# Side-chain substitutions in a minibinder for TDE_2151

The surface this binder covered on TDE_2151, a UPF0178 protein from Treponema, was mostly one helix and the loop after it, a hydrophobic stretch with polar edges. All structures here were computed, and each outcome reflects a model's rating of the predicted interface rather than a measurement.

Target sequence: MKIWVDADSCPVRIRQITAKAGERLKLPVIFAANREIPVPKGASMVVTENTEQAADLYITENSVEGDLAITRDIPLAKLLVDKGLYVINDRGTIFTRDNINTYLSARNFMYELQANGLAPEKTNSFGKKEIQKFSNLLDSLLAKALKQRHLDSRF

Starting binder: MPEHVRRLVERARADPPSVTIEEFLQAYNVLRADPNAATEEELREFLRVALAAHAPVFRDFFNSQ

Each candidate was made from the incumbent, the best design so far, and compared with it. All substitutions were in the 65-residue binder; residues numbered above 65 belong to the target.

## Leu47→Ala + Ala50→Lys

In the binder's third helix, Leu47 lay against the target's Phe109, Glu112, Leu113, Asn116 and Leu118, while Ala50 touched Phe109. The candidate underperformed in silico and was dropped. It could not be placed reliably on the target. Removing hydrophobic bulk or crowding Phe109 with a charge could each have been responsible.

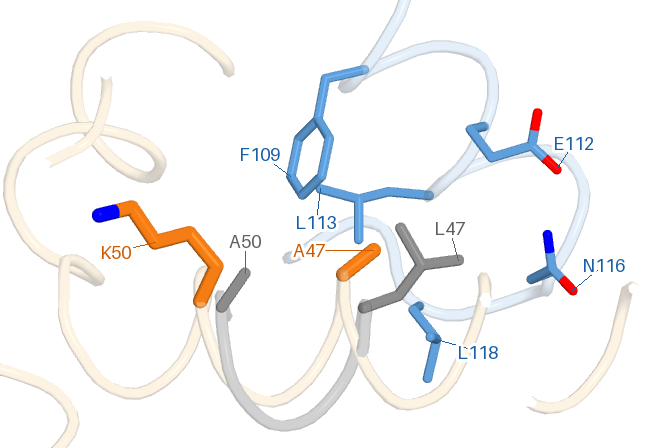
Leu47→Ala + Ala50→Lys overlaid on the incumbent's pose, with old side chains gray, new ones orange, and target residues, including Phe109, Leu113 and Leu118, blue. Only one of the repeated predictions is pictured each time, with dashes for its possible hydrogen bonds; the text counts only contacts that most of the models share.

## Arg48→Tyr

Arg48, also in the third helix, rested on the target's loop residue Leu118. Predicted binding was essentially unchanged, so arginine stayed. Tyrosine only grazed Leu118, suggesting that this contact mattered little.

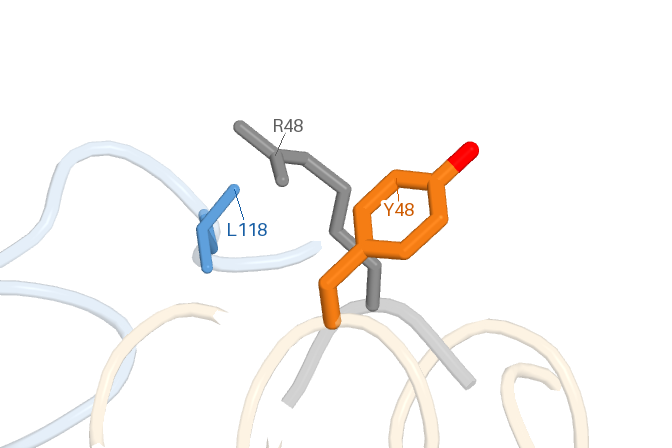
Arg48→Tyr beside the target's Leu118.

## Phe58→Val

Phe58, in the fourth helix, contacted the target's Phe109 and Met110. The candidate ran level with the incumbent and was not kept. Valine met Leu113 and Pro120 instead, perhaps trading one hydrophobic patch for another.

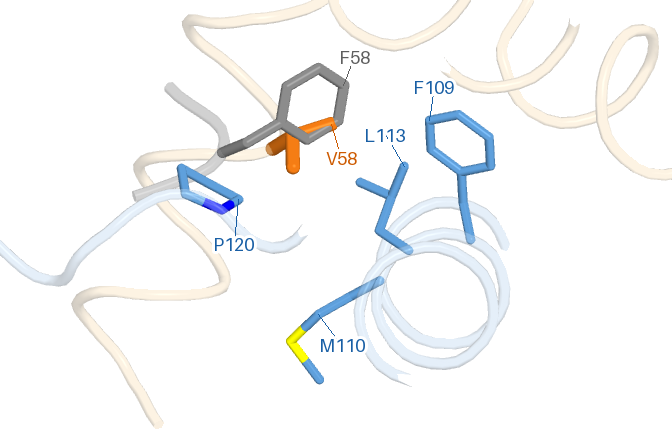
Phe58→Val with target residues Phe109, Met110, Leu113 and Pro120.

## Arg44→Asn + Arg48→Met

These third-helix arginines touched the target's Asn116 and Leu118, respectively. Replacing both made no clear difference in silico, and the incumbent stood. The new side chains made only glancing contacts, so neither arginine appeared essential.

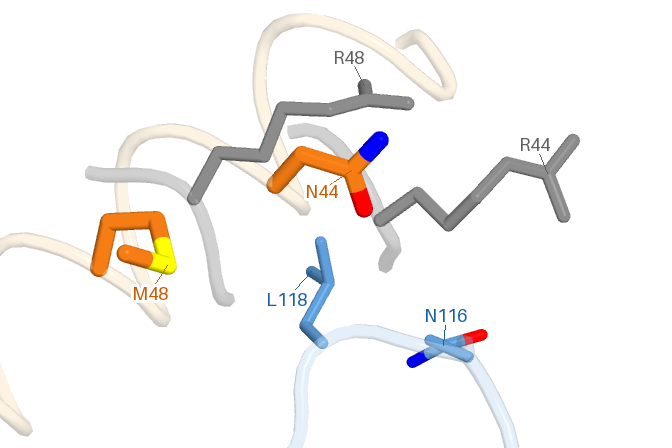
Arg44→Asn + Arg48→Met near the target's Asn116 and Leu118.

## Ser64→Leu

At the end of the fourth helix, Ser64 brushed the target's Arg72, Asn89 and Arg91. Predicted binding held steady, and serine was retained. Leucine reached Tyr103, but the binder's Phe61 lost Met110, possibly cancelling any benefit.

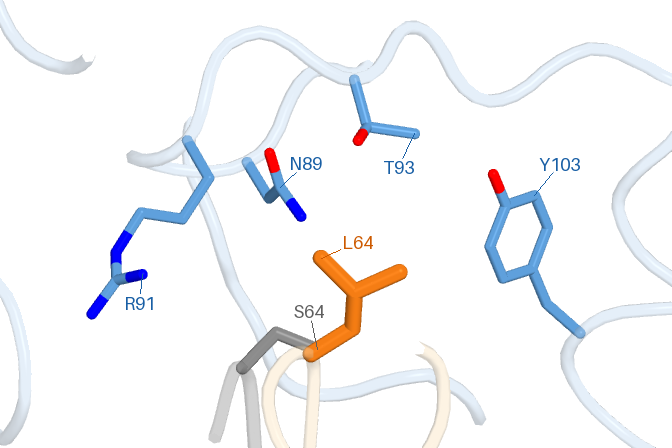
Ser64→Leu with target residues Asn89, Arg91, Thr93 and Tyr103.

## Phe61→Val

The ring of Phe61, in the fourth helix, sat against the target's Tyr103, Ala106 and Met110. The substitution brought a large predicted gain, and this candidate became the incumbent.

Valine kept Ala106 and Met110 and added Ile74 and Arg107. The binder's pose shifted, bringing its Ile21 onto Ser105 and Ala106 and letting its Glu22 hydrogen-bond to Ser105. A compact side chain probably settled where the ring could not, allowing the rest of the binder to seat differently.

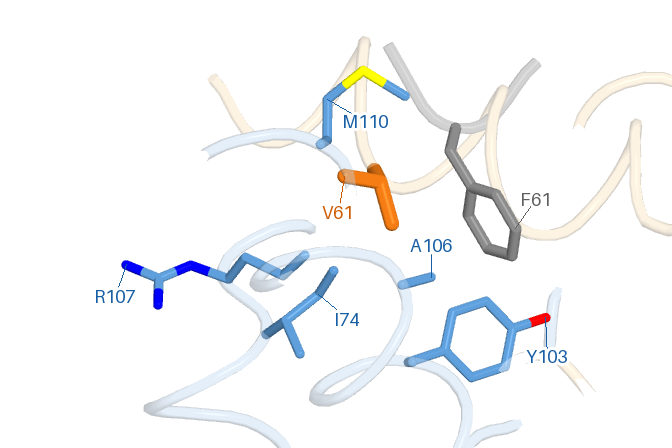
Phe61→Val among the target's Ile74, Tyr103, Ala106, Arg107 and Met110.

## Leu47→Phe

In the shifted pose, Leu47 touched the target's Phe109, Leu113 and Leu118. The result was a computed tie, leaving leucine in place. Phenylalanine kept those partners and added Glu112 and Asn116, polar residues that may offer a ring little.

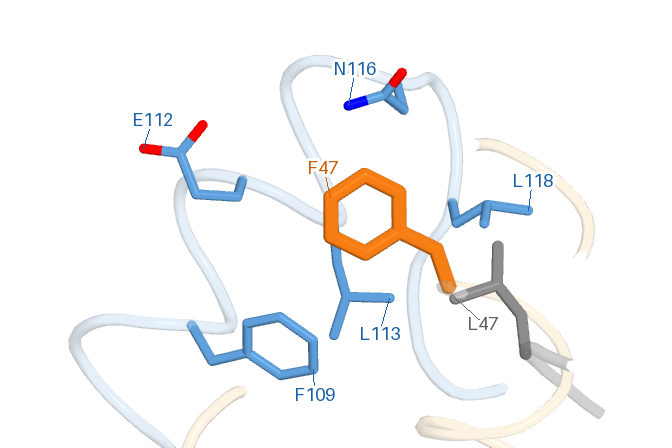
Leu47→Phe with target residues Phe109, Glu112, Leu113, Asn116 and Leu118.

## Asp60→Asn

From the fourth helix, Asp60 hydrogen-bonded to the target's strand residues Asn89 and Thr93 and leaned on Tyr103. Predicted binding was weaker, so aspartate stayed. Asparagine kept both bonds, but a neutral amide may accept them less strongly than a charged carboxylate.

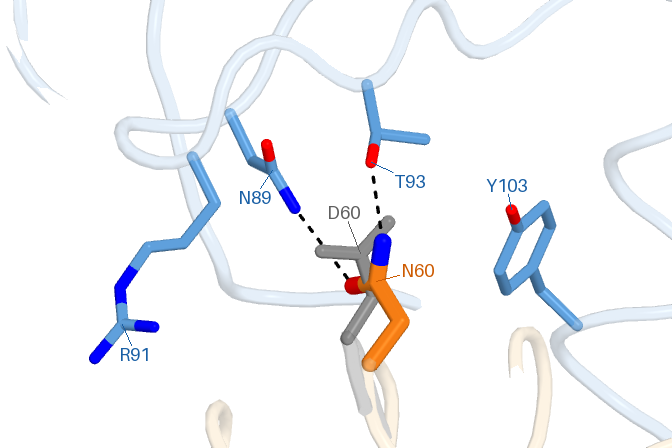
Asp60→Asn beside the target's Asn89, Arg91, Thr93 and Tyr103.

## Leu25→Ala + Asn29→Arg

In the second helix, Leu25 touched the target's Phe109, while Asn29 had no consistent partner. The pair outperformed the incumbent in silico, and both were carried forward. Alanine still reached Phe109, and arginine formed a salt bridge with Glu112. That charge pairing is a plausible cause, although neither substitution was tested alone.

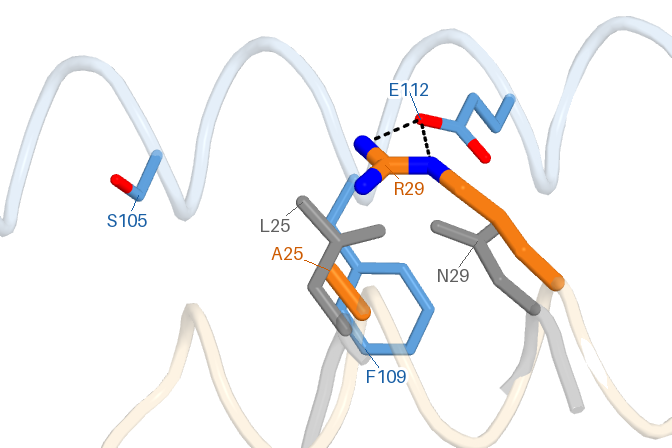
Leu25→Ala + Asn29→Arg with target residues Ser105, Phe109 and Glu112.

## Phe24→Met

Phe24, in the second helix, only skimmed the target's Phe109. A predicted loss ruled this candidate out. Methionine was just as peripheral, so its own contacts do not explain the result. The effect may have been indirect, since the binder's Tyr28 lost Leu113, Asn116 and Leu118.

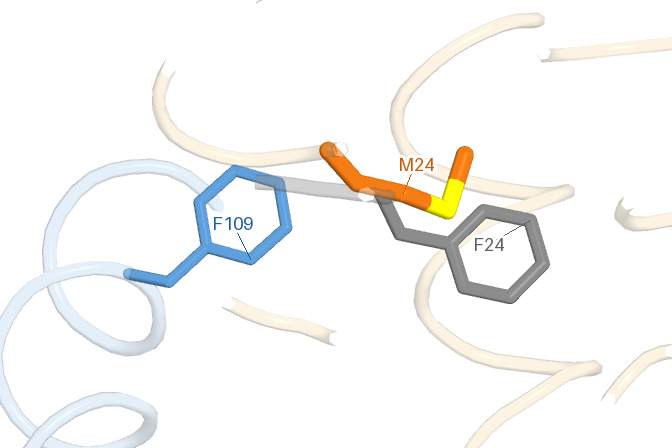
Phe24→Met near the target's Phe109.

## Gln65→Thr

The binder's C-terminal Gln65 hydrogen-bonded to the target's Gln114. The candidate roughly matched the incumbent in silico and was set aside. Threonine touched Tyr111 and bonded to Lys122, apparently an even exchange.

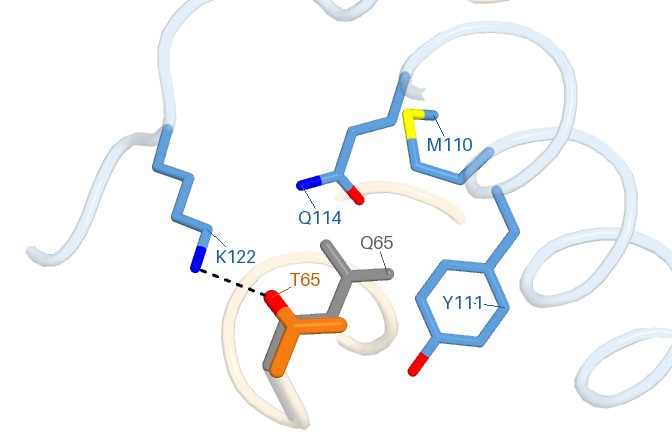
Gln65→Thr with target residues Met110, Tyr111, Gln114 and Lys122.

## Val61→Met

Val61 nestled among the target's Ile74, Ala106, Arg107 and Met110. With methionine, predicted binding was far weaker, and valine stayed. Those partners persisted, but the binder's Asn63, Ser64 and Gln65 lost contacts with Arg72, Ile74 and Gln114, respectively. The longer side chain may have pushed the binder's tail out of position.

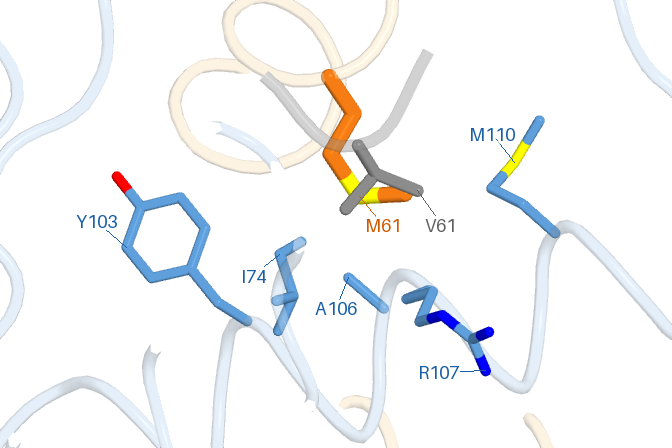
Val61→Met among the target's Ile74, Ala106, Arg107 and Met110.

## Ile21→Leu

Ile21, in the second helix, covered the target's Ser105 and Ala106. Its isomer underperformed by a wide margin in silico and was discarded. Leucine held only Ala106, and the binder's Ala25 came away from Phe109. Isoleucine, which branches nearer the backbone, probably fitted more closely over these small target residues.

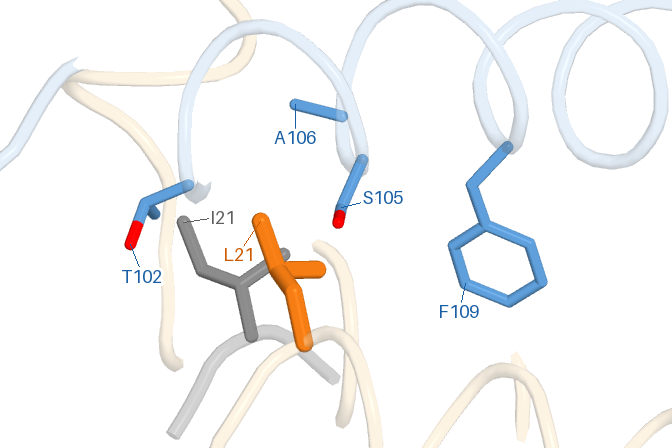
Ile21→Leu with target residues Thr102, Ser105, Ala106 and Phe109.

## Asp60→Glu + Val61→Ile

Asp60 engaged the target's Asn89, Thr93 and Tyr103, while Val61 met Ile74, Ala106, Arg107 and Met110. Adding a carbon to each produced a predicted loss, and neither was kept. Glutamate retained the hydrogen bonds but left Tyr103; isoleucine kept valine's partners. Space here seemed limited, though either substitution could have caused the loss.

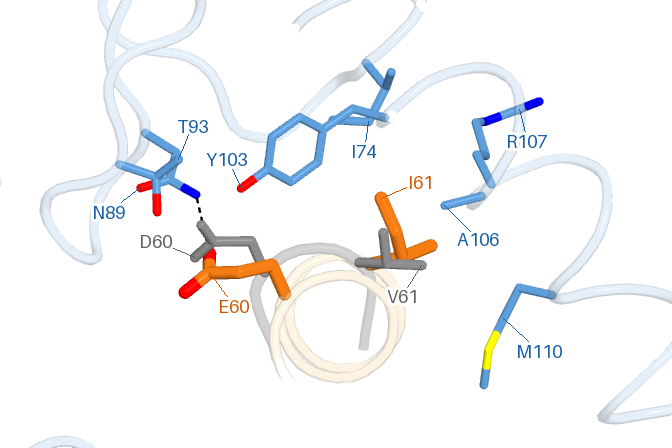
Asp60→Glu + Val61→Ile with target residues including Ile74, Asn89, Thr93, Tyr103 and Met110.

## Phe58→Ile

Phe58 now spanned the target's Ala106, Phe109 and Met110. Predicted binding weakened sharply, so phenylalanine remained. Isoleucine gave up those partners and touched only Leu113. Valine had been tolerated here before the pose shifted, suggesting that the broad ring became important in the newer arrangement.

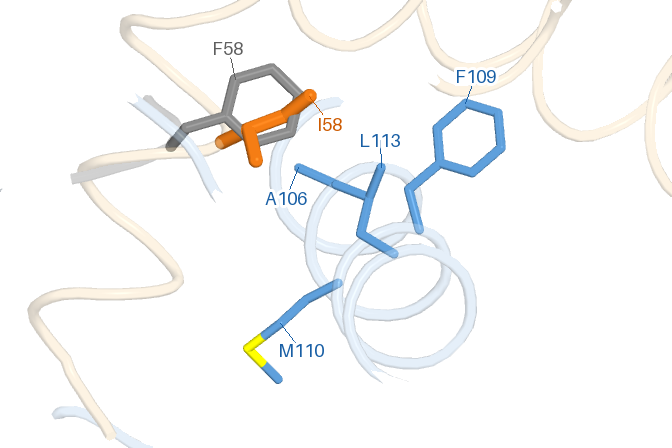
Phe58→Ile beside the target's Ala106, Phe109, Met110 and Leu113.

## Leu47→Ile

In this incumbent, Leu47 contacted the target's Leu113 and Leu118. The candidate outperformed it in silico and took its place. Isoleucine had the same partners, while the binder's Leu43 gained Leu118, Ala50 gained Phe109, and the Gln65 backbone bonded to Lys122. Different branching may have let the third helix sit more snugly.

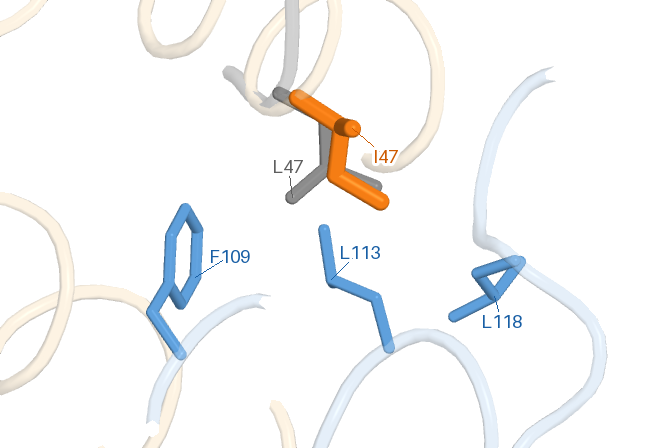
Leu47→Ile with target residues Phe109, Leu113 and Leu118.

## The resulting design

The best design overall carried Leu25→Ala + Asn29→Arg + Leu47→Ile + Phe61→Val. It far outperformed the start in silico, and its interface was predicted with confidence.

Final binder: MPEHVRRLVERARADPPSVTIEEFAQAYRVLRADPNAATEEELREFIRVALAAHAPVFRDVFNSQ

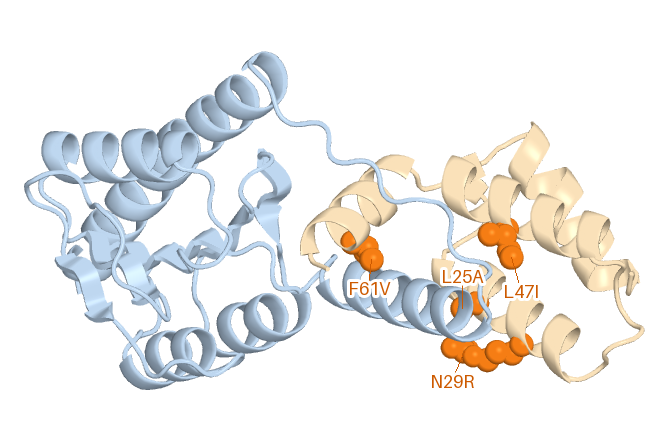
The whole final complex, with the target pale blue, the binder pale orange, and side chains that differ from the start as orange spheres.

## What this target wants from a binder

In the binder's fourth helix, the predictions favored a compact valine at position 61, facing the target's Ile74, Ala106, Arg107 and Met110. Alongside it, they preferred an aromatic ring at 58 over Phe109 and Met110, and a short, charged aspartate at 60 for Asn89 and Thr93.

In the second and third helices, they favored isoleucine both at 21, against Ser105 and Ala106, and at 47, against Leu113 and Leu118. They also supported keeping Phe24 and combining Ala25 with an Arg29 that reached the target's Glu112. Binder positions 44, 48, 64 and 65 tolerated what was tried.

The models argued against long or bulky side chains at 61, a neutral amide at 60, leucine at 21, isoleucine at 58, and Ala47 together with Lys50. Shape appeared to matter as much as hydrophobicity, since even exchanging leucine and isoleucine could change predicted binding in either direction.